Tuning a minibinder against a putative echinoidin

The surface this binder covers on its target, putative echinoidin isoform X1, is made of a helix and a short neighbouring strand. The helix offers a run of nonpolar side chains with a serine and glutamates around them, and the strand adds two aromatic rings. All the structures and binding effects described here are computed, and none has been measured.

Target sequence: MKLWWLAITCLYLNGLIKAIPLSNEGSLSSRCVPGWTFWGSHCYRFFSNHQMEWFDAERFCNQFGTIYEGAEDQLAHLVSIHSELENMFVRSLWEGVSETIHGHRRNCWIGLNDVRKEGDFVWSDRTTYDYFRWKIQQPNNKGGHQNCVALSDADSGTFMGGSWDDGRCTLVLPFMCKMLPVYIAPPR

Starting binder, 67 residues: MESLFNGYGNMTLELARNIIDNVLKNVPDLTEEQVKEILAEFKEALPPEDYEEFKKEFLEKLEKRDQ

At the start, the binder's first helix lies along the target helix, from Met88 to Glu95. Its second helix meets the target's Phe38, Trp39 and Leu85, while a loop sets binder Met11 against the target's Thr37, Trp39 and Phe89. Each mutant is made from the running best and compared with it. Mutations always refer to the binder.

Mutant 1. When you put Val27→Asn into the binder, predicted affinity for the target falls. Val27, in the loop after the first helix, rests against the target's Glu84, and with asparagine there the binder has no reliable placement. A small nonpolar group may suit the carbon stem of that glutamate better than an amide does.

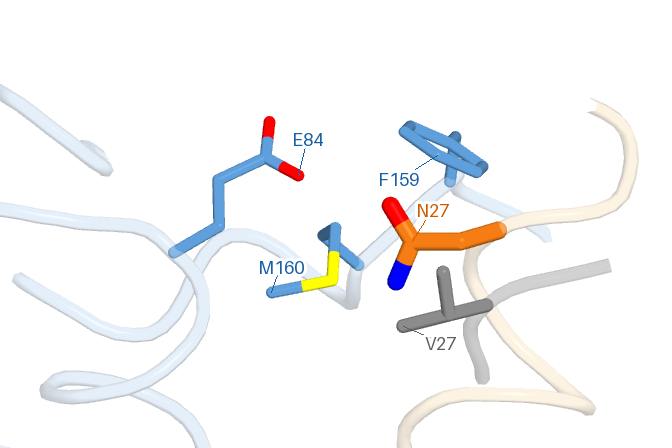
Val27→Asn, with the old side chain in gray, the new one in orange, and the target's Glu84, Phe159 and Met160 in blue. In every panel, a dashed line is a polar contact in that particular model; the discussion ignores those that don't recur across predictions.

Mutant 2. Asn22→Gln is likely a setback for predicted binding. From the first helix, Asn22 hydrogen-bonds to the target's Ser92 and Glu95. Glutamine carries the same amide one carbon farther out, which could spoil the geometry of both bonds, though the mutant's pose is too uncertain to confirm this.

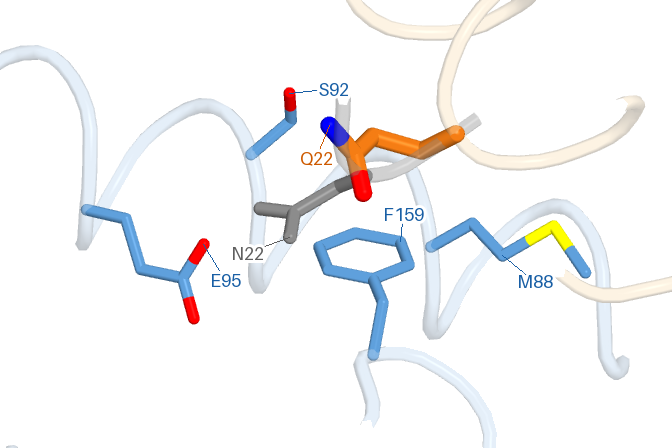
Asn22→Gln beside the target's Met88, Ser92, Glu95 and Phe159.

Mutant 3. Phe5→Tyr + Met11→Gln + Ile19→Arg, modelled against the target, gives a large loss in affinity. Loop residue Phe5 has no consistent partner, but Met11 touches the target's Thr37, Trp39 and Phe89, and Ile19 in the first helix touches Phe89 and Ser92. No dependable pose emerges. Bringing an amide and a charge to this aromatic patch is a plausible cause, but the three mutations cannot be judged separately.

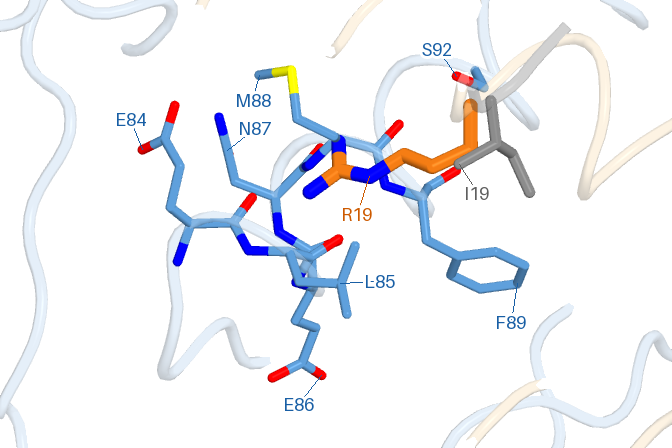
Ile19→Arg, with the mutant laid onto the earlier pose, near target residues including Met88, Phe89 and Ser92.

Mutant 4. Put Tyr8→Trp into the binder, and predicted affinity holds. Loop residue Tyr8 only grazes the target's Ser30 and Cys32, whereas the larger ring, in a shifted pose, lies against Arg31, Cys32, Val33, Pro34 and Val182. The added contact brings no clear benefit, so the starting design remains the running best.

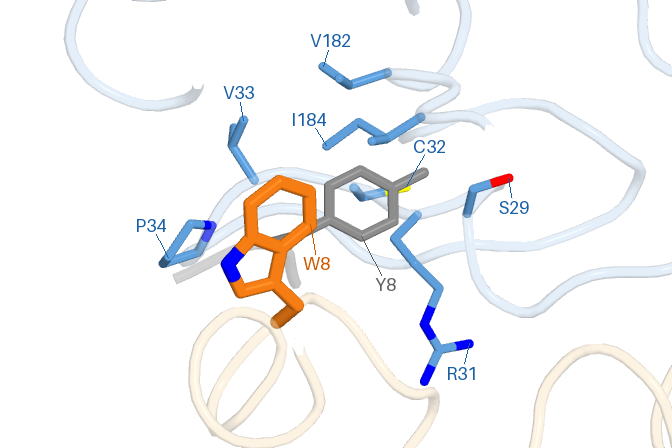
Tyr8→Trp among target residues including Arg31, Cys32, Val33, Pro34 and Val182.

Mutant 5. Asn26→Gln + Glu41→Arg + Glu44→Arg is predicted to be a major setback. Asn26 in the first helix lies on the target's Met88, while Glu41 and Glu44 in the second lie on Trp39 and Phe38, respectively. The mutant cannot be placed with confidence. It lengthens all three side chains and reverses two charges, and either kind of change could be responsible.

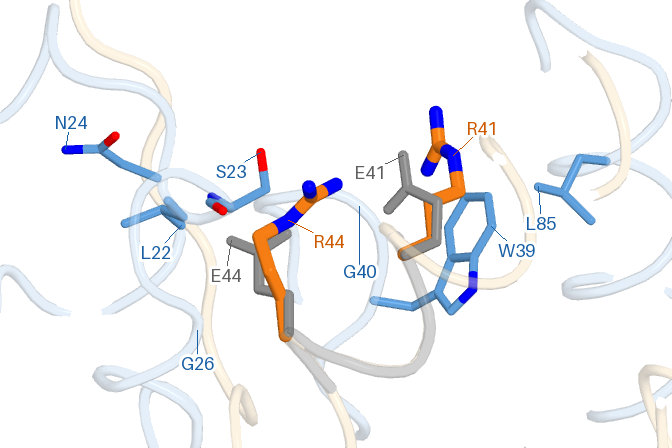
Glu41→Arg and Glu44→Arg, laid onto the earlier pose, with target residues including Trp39, Gly40 and Leu85.

Mutant 6. Phe5→Ile + Tyr8→Ile + Glu41→Phe, set against the target, shows a steep loss in computed affinity. Two loop aromatics with little target contact become branched aliphatics, and a rigid ring replaces the glutamate on the target's Trp39. No trustworthy pose results, so the contacts cannot say which change matters.

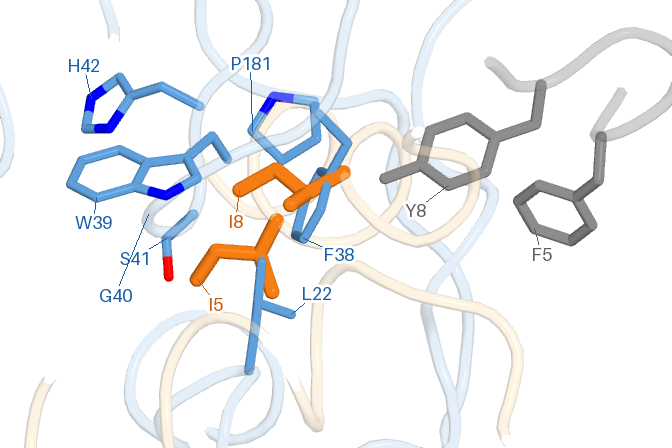
Tyr8→Ile and Phe5→Ile, laid onto the earlier pose, with target residues including Phe38, Trp39 and His42.

Mutant 7. When you put Ile38→Lys into the binder, predicted affinity falls sharply. Ile38, in the second helix, makes a hydrophobic contact with the target's Leu85, and the lysine version finds no convincing way to sit. The likely reason is the cost of stripping water from a charge to put it against a leucine.

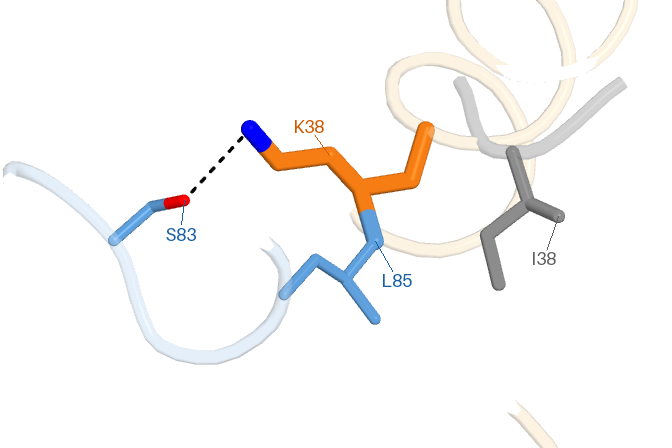
Ile38→Lys next to the target's Ser83 and Leu85.

Mutant 8. Met11→Phe + Asn18→Arg + Glu41→Met is likely an improvement in modelled binding, and it becomes the running best. Phe11 keeps the target's Thr37, Trp39 and Phe89 as partners. In the first helix, where Asn18 hardly reaches the target's Ser92, Arg18 lies over Gly96 and forms a salt bridge with Glu99. Met41 keeps the target's Trp39 and adds Leu85, both natural partners for an uncharged chain. The pose also shifts, bringing binder Leu4 onto the target's Gly96 and binder Phe5 onto Leu93 and Val97. Any of these changes could contribute, and none can take sole credit.

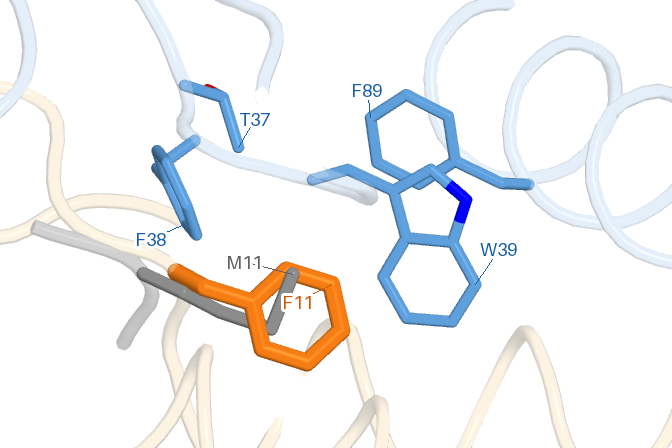
Met11→Phe with the target's Thr37, Phe38, Trp39 and Phe89.

Mutant 9. Ile19→Phe, modelled against the target, gives a gain in affinity and is carried forward. Isoleucine touches the target's Phe89 and Ser92, while phenylalanine reaches Trp39, Met88 and Phe89. The ring probably fills the hydrophobic space between strand and helix more fully. As the binder resettles, its Pro28 meets the target's Phe159 and its Glu37 meets Leu85, while its Leu4 and Phe5 give up their recent contacts.

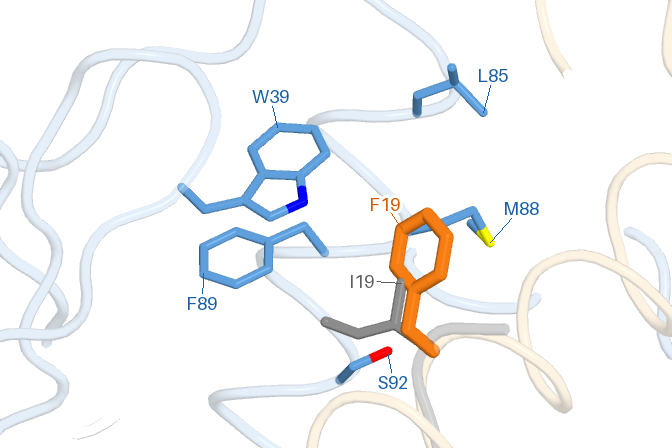
Ile19→Phe among the target's Trp39, Leu85, Met88, Phe89 and Ser92.

Mutant 10. Put Phe11→Met into the binder, and predicted affinity rises. With Phe19 in place, Phe11 touches only the target's Thr37 and Phe89. Restoring methionine shifts the pose and recovers Trp39, perhaps because a flexible chain shares this patch with Phe19 more easily than a second ring can. The new running best keeps Arg18, Phe19 and Met41, and shows why it pays to revisit each part of a combined change.

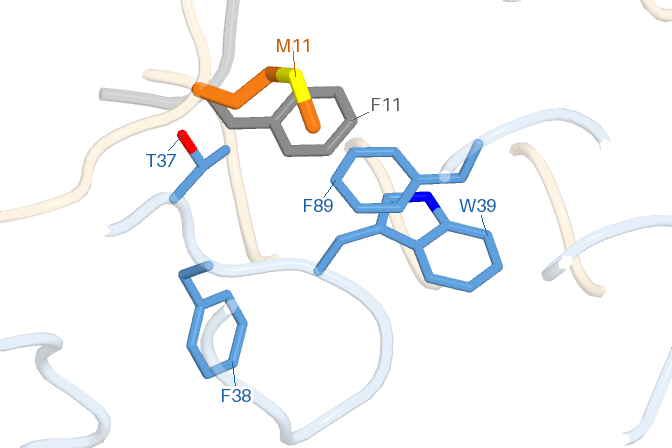
Phe11→Met with the target's Thr37, Phe38, Trp39 and Phe89.

Mutant 11. Phe19→Arg is expected to be a severe setback. The ring that sits against the target's Trp39, Met88 and Phe89 gives way to a charged group, and the binder's placement becomes uncertain. Arginine at this position also appears in mutant 3, but here it acts alone, suggesting that the patch tolerates a buried charge poorly.

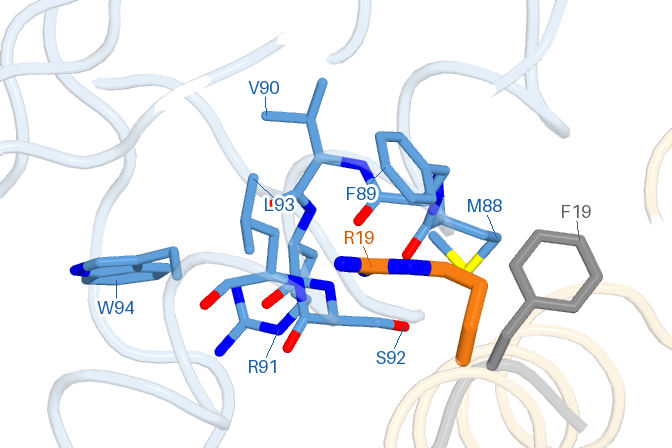
Phe19→Arg, laid onto the earlier pose, beside target residues Met88 through Trp94.

Mutant 12. Met41→Lys, set against the target, shows essentially no change in computed affinity, so methionine stays. In the running best, Met41 lies on the target's Trp39 and Gly40, and lysine does the same. Its carbon chain can presumably cover the ring while its charged tip stays in water, an option that position 38 may not offer.

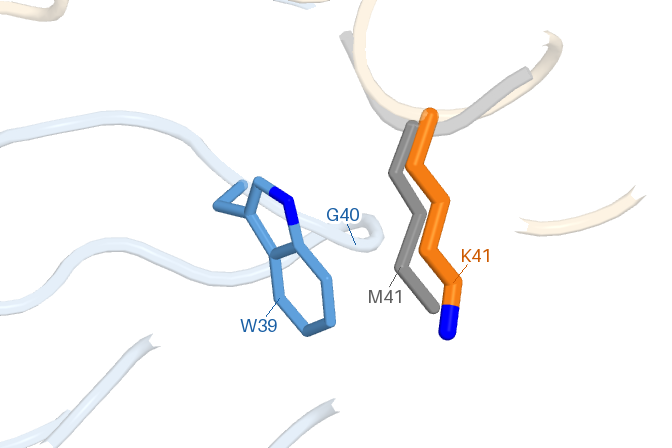
Met41→Lys at the target's Trp39 and Gly40, with the old binder laid onto the new pose.

Mutant 13. When you put Met41→Phe into the binder, predicted affinity falls. The ring keeps the target's Trp39 and trades Gly40 for Phe38, but the pose moves. Binder Val23 gains the target's Leu85, while binder Met11 loses Thr37, Trp39 and Phe89. Making room for a rigid ring here seems to cost the loop its hold.

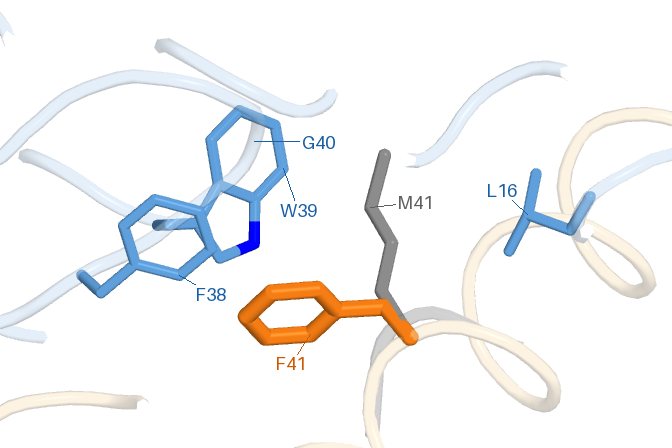
Met41→Phe with the target's Leu16, Phe38, Trp39 and Gly40, the old binder laid onto the new pose.

Mutant 14. Gly9→Leu + Met11→Trp + Ala45→Ile is likely a large setback for predicted binding. Loop residue Gly9 skims the target's Trp36 and Phe38, whereas leucine finds no lasting partner. Trp11 keeps only the target's Thr37, and Ile45 in the second helix touches Phe38 just as alanine does. In the altered pose, binder Val23 gains the target's Leu85, but binder Glu37 loses it, and binder Phe19 and Phe42 both come off Trp39. The combined bulk may pry the binder away from that tryptophan.

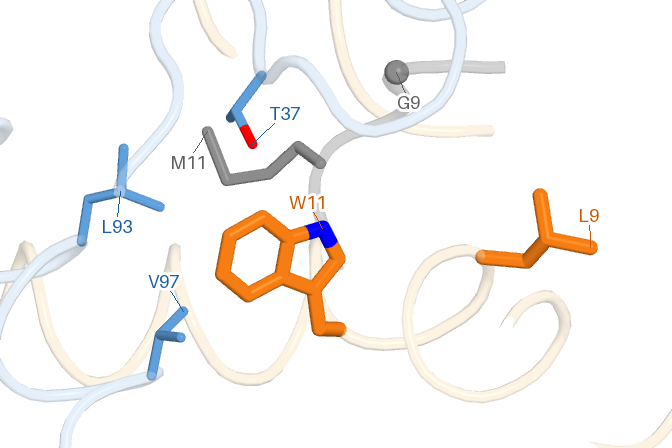
Met11→Trp and Gly9→Leu with the target's Thr37, Leu93 and Val97, the old binder laid onto the new pose.

Mutant 15. Gly9→Trp, modelled against the target, leaves affinity about where it is, and is not kept. Tryptophan exchanges glycine's faint contacts with the target's Trp36 and Phe38 for one with Ser30. As at position 8, reaching this target loop with a large ring appears to add little.

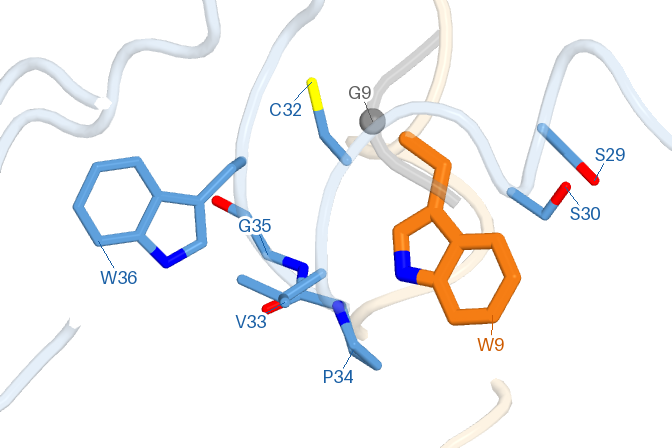
Gly9→Trp near target residues including Ser30, Cys32 and Trp36.

Mutant 16. Put Glu37→Gln into the binder, and predicted affinity holds, leaving the running best unchanged. Glu37 in the second helix leans on the target's Leu85, which glutamine only brushes. Neither the negative charge nor the closeness of this contact seems important.

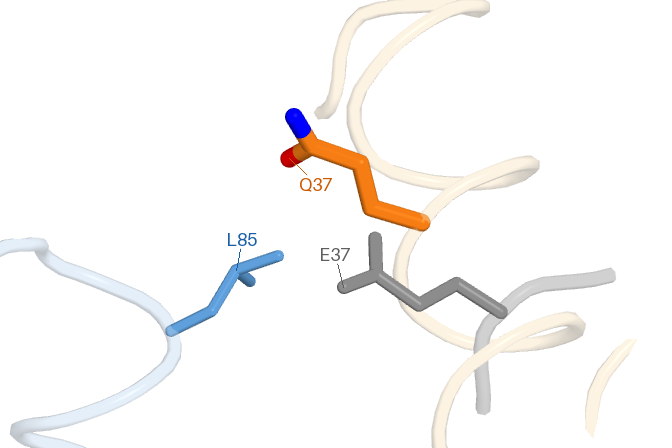
Glu37→Gln beside the target's Leu85.

Mutant 17. Phe5→Glu is predicted to be a wash, and phenylalanine stays. Neither side chain keeps up a contact with the target from this loop position, which probably explains why such a drastic change in chemistry has so little effect.

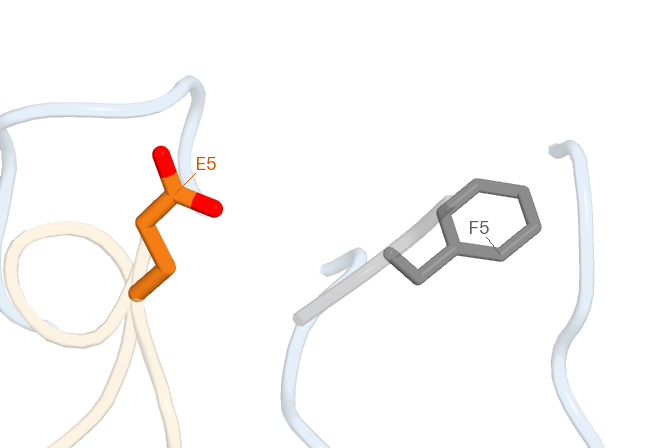
Phe5→Glu, with the old binder laid onto the new pose and no target residue close enough to draw.

The best design overall is mutant 10, which differs from the start by Asn18→Arg + Ile19→Phe + Glu41→Met. It is predicted to bind far better than the starting design, and its interface is modelled with confidence.

Final sequence: MESLFNGYGNMTLELARRFIDNVLKNVPDLTEEQVKEILAMFKEALPPEDYEEFKKEFLEKLEKRDQ

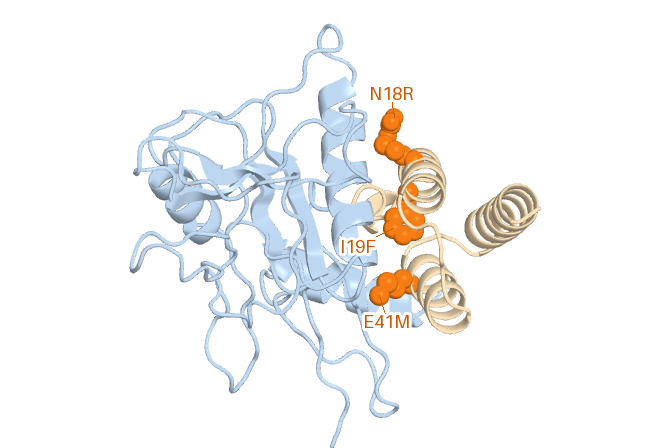
The whole final complex, with the target in pale blue, the binder in pale orange, and the side chains that differ from the start as orange spheres.

So what does this target want from a binder? The predictions favor a hydrophobic centre over the target's Trp39, Met88 and Phe89, with an aromatic ring at binder position 19 and a flexible methionine beside it at 11. Along the second helix, they favor nonpolar Ile38 on the target's Leu85 and a long, flexible chain at 41 on Trp39, where methionine and lysine do about equally well. Binder Leu15, Val23, Phe42 and Ala45 extend the nonpolar face, although none is tested alone.

Around that centre, the predictions favor the short amide of binder Asn22 for hydrogen bonds to the target's Ser92 and Glu95, and valine over asparagine at 27. Binder Arg18 adds a salt bridge to the target's Glu99, though its individual worth is unknown.

They argue against a positive charge at 19 or 38, a longer amide at 22, and rings at 11 or 41 that disturb the packing around the target's Trp39. The single mutations tried at loop positions 5, 8 and 9, and at 37, make little predicted difference, even when they touch more of the target.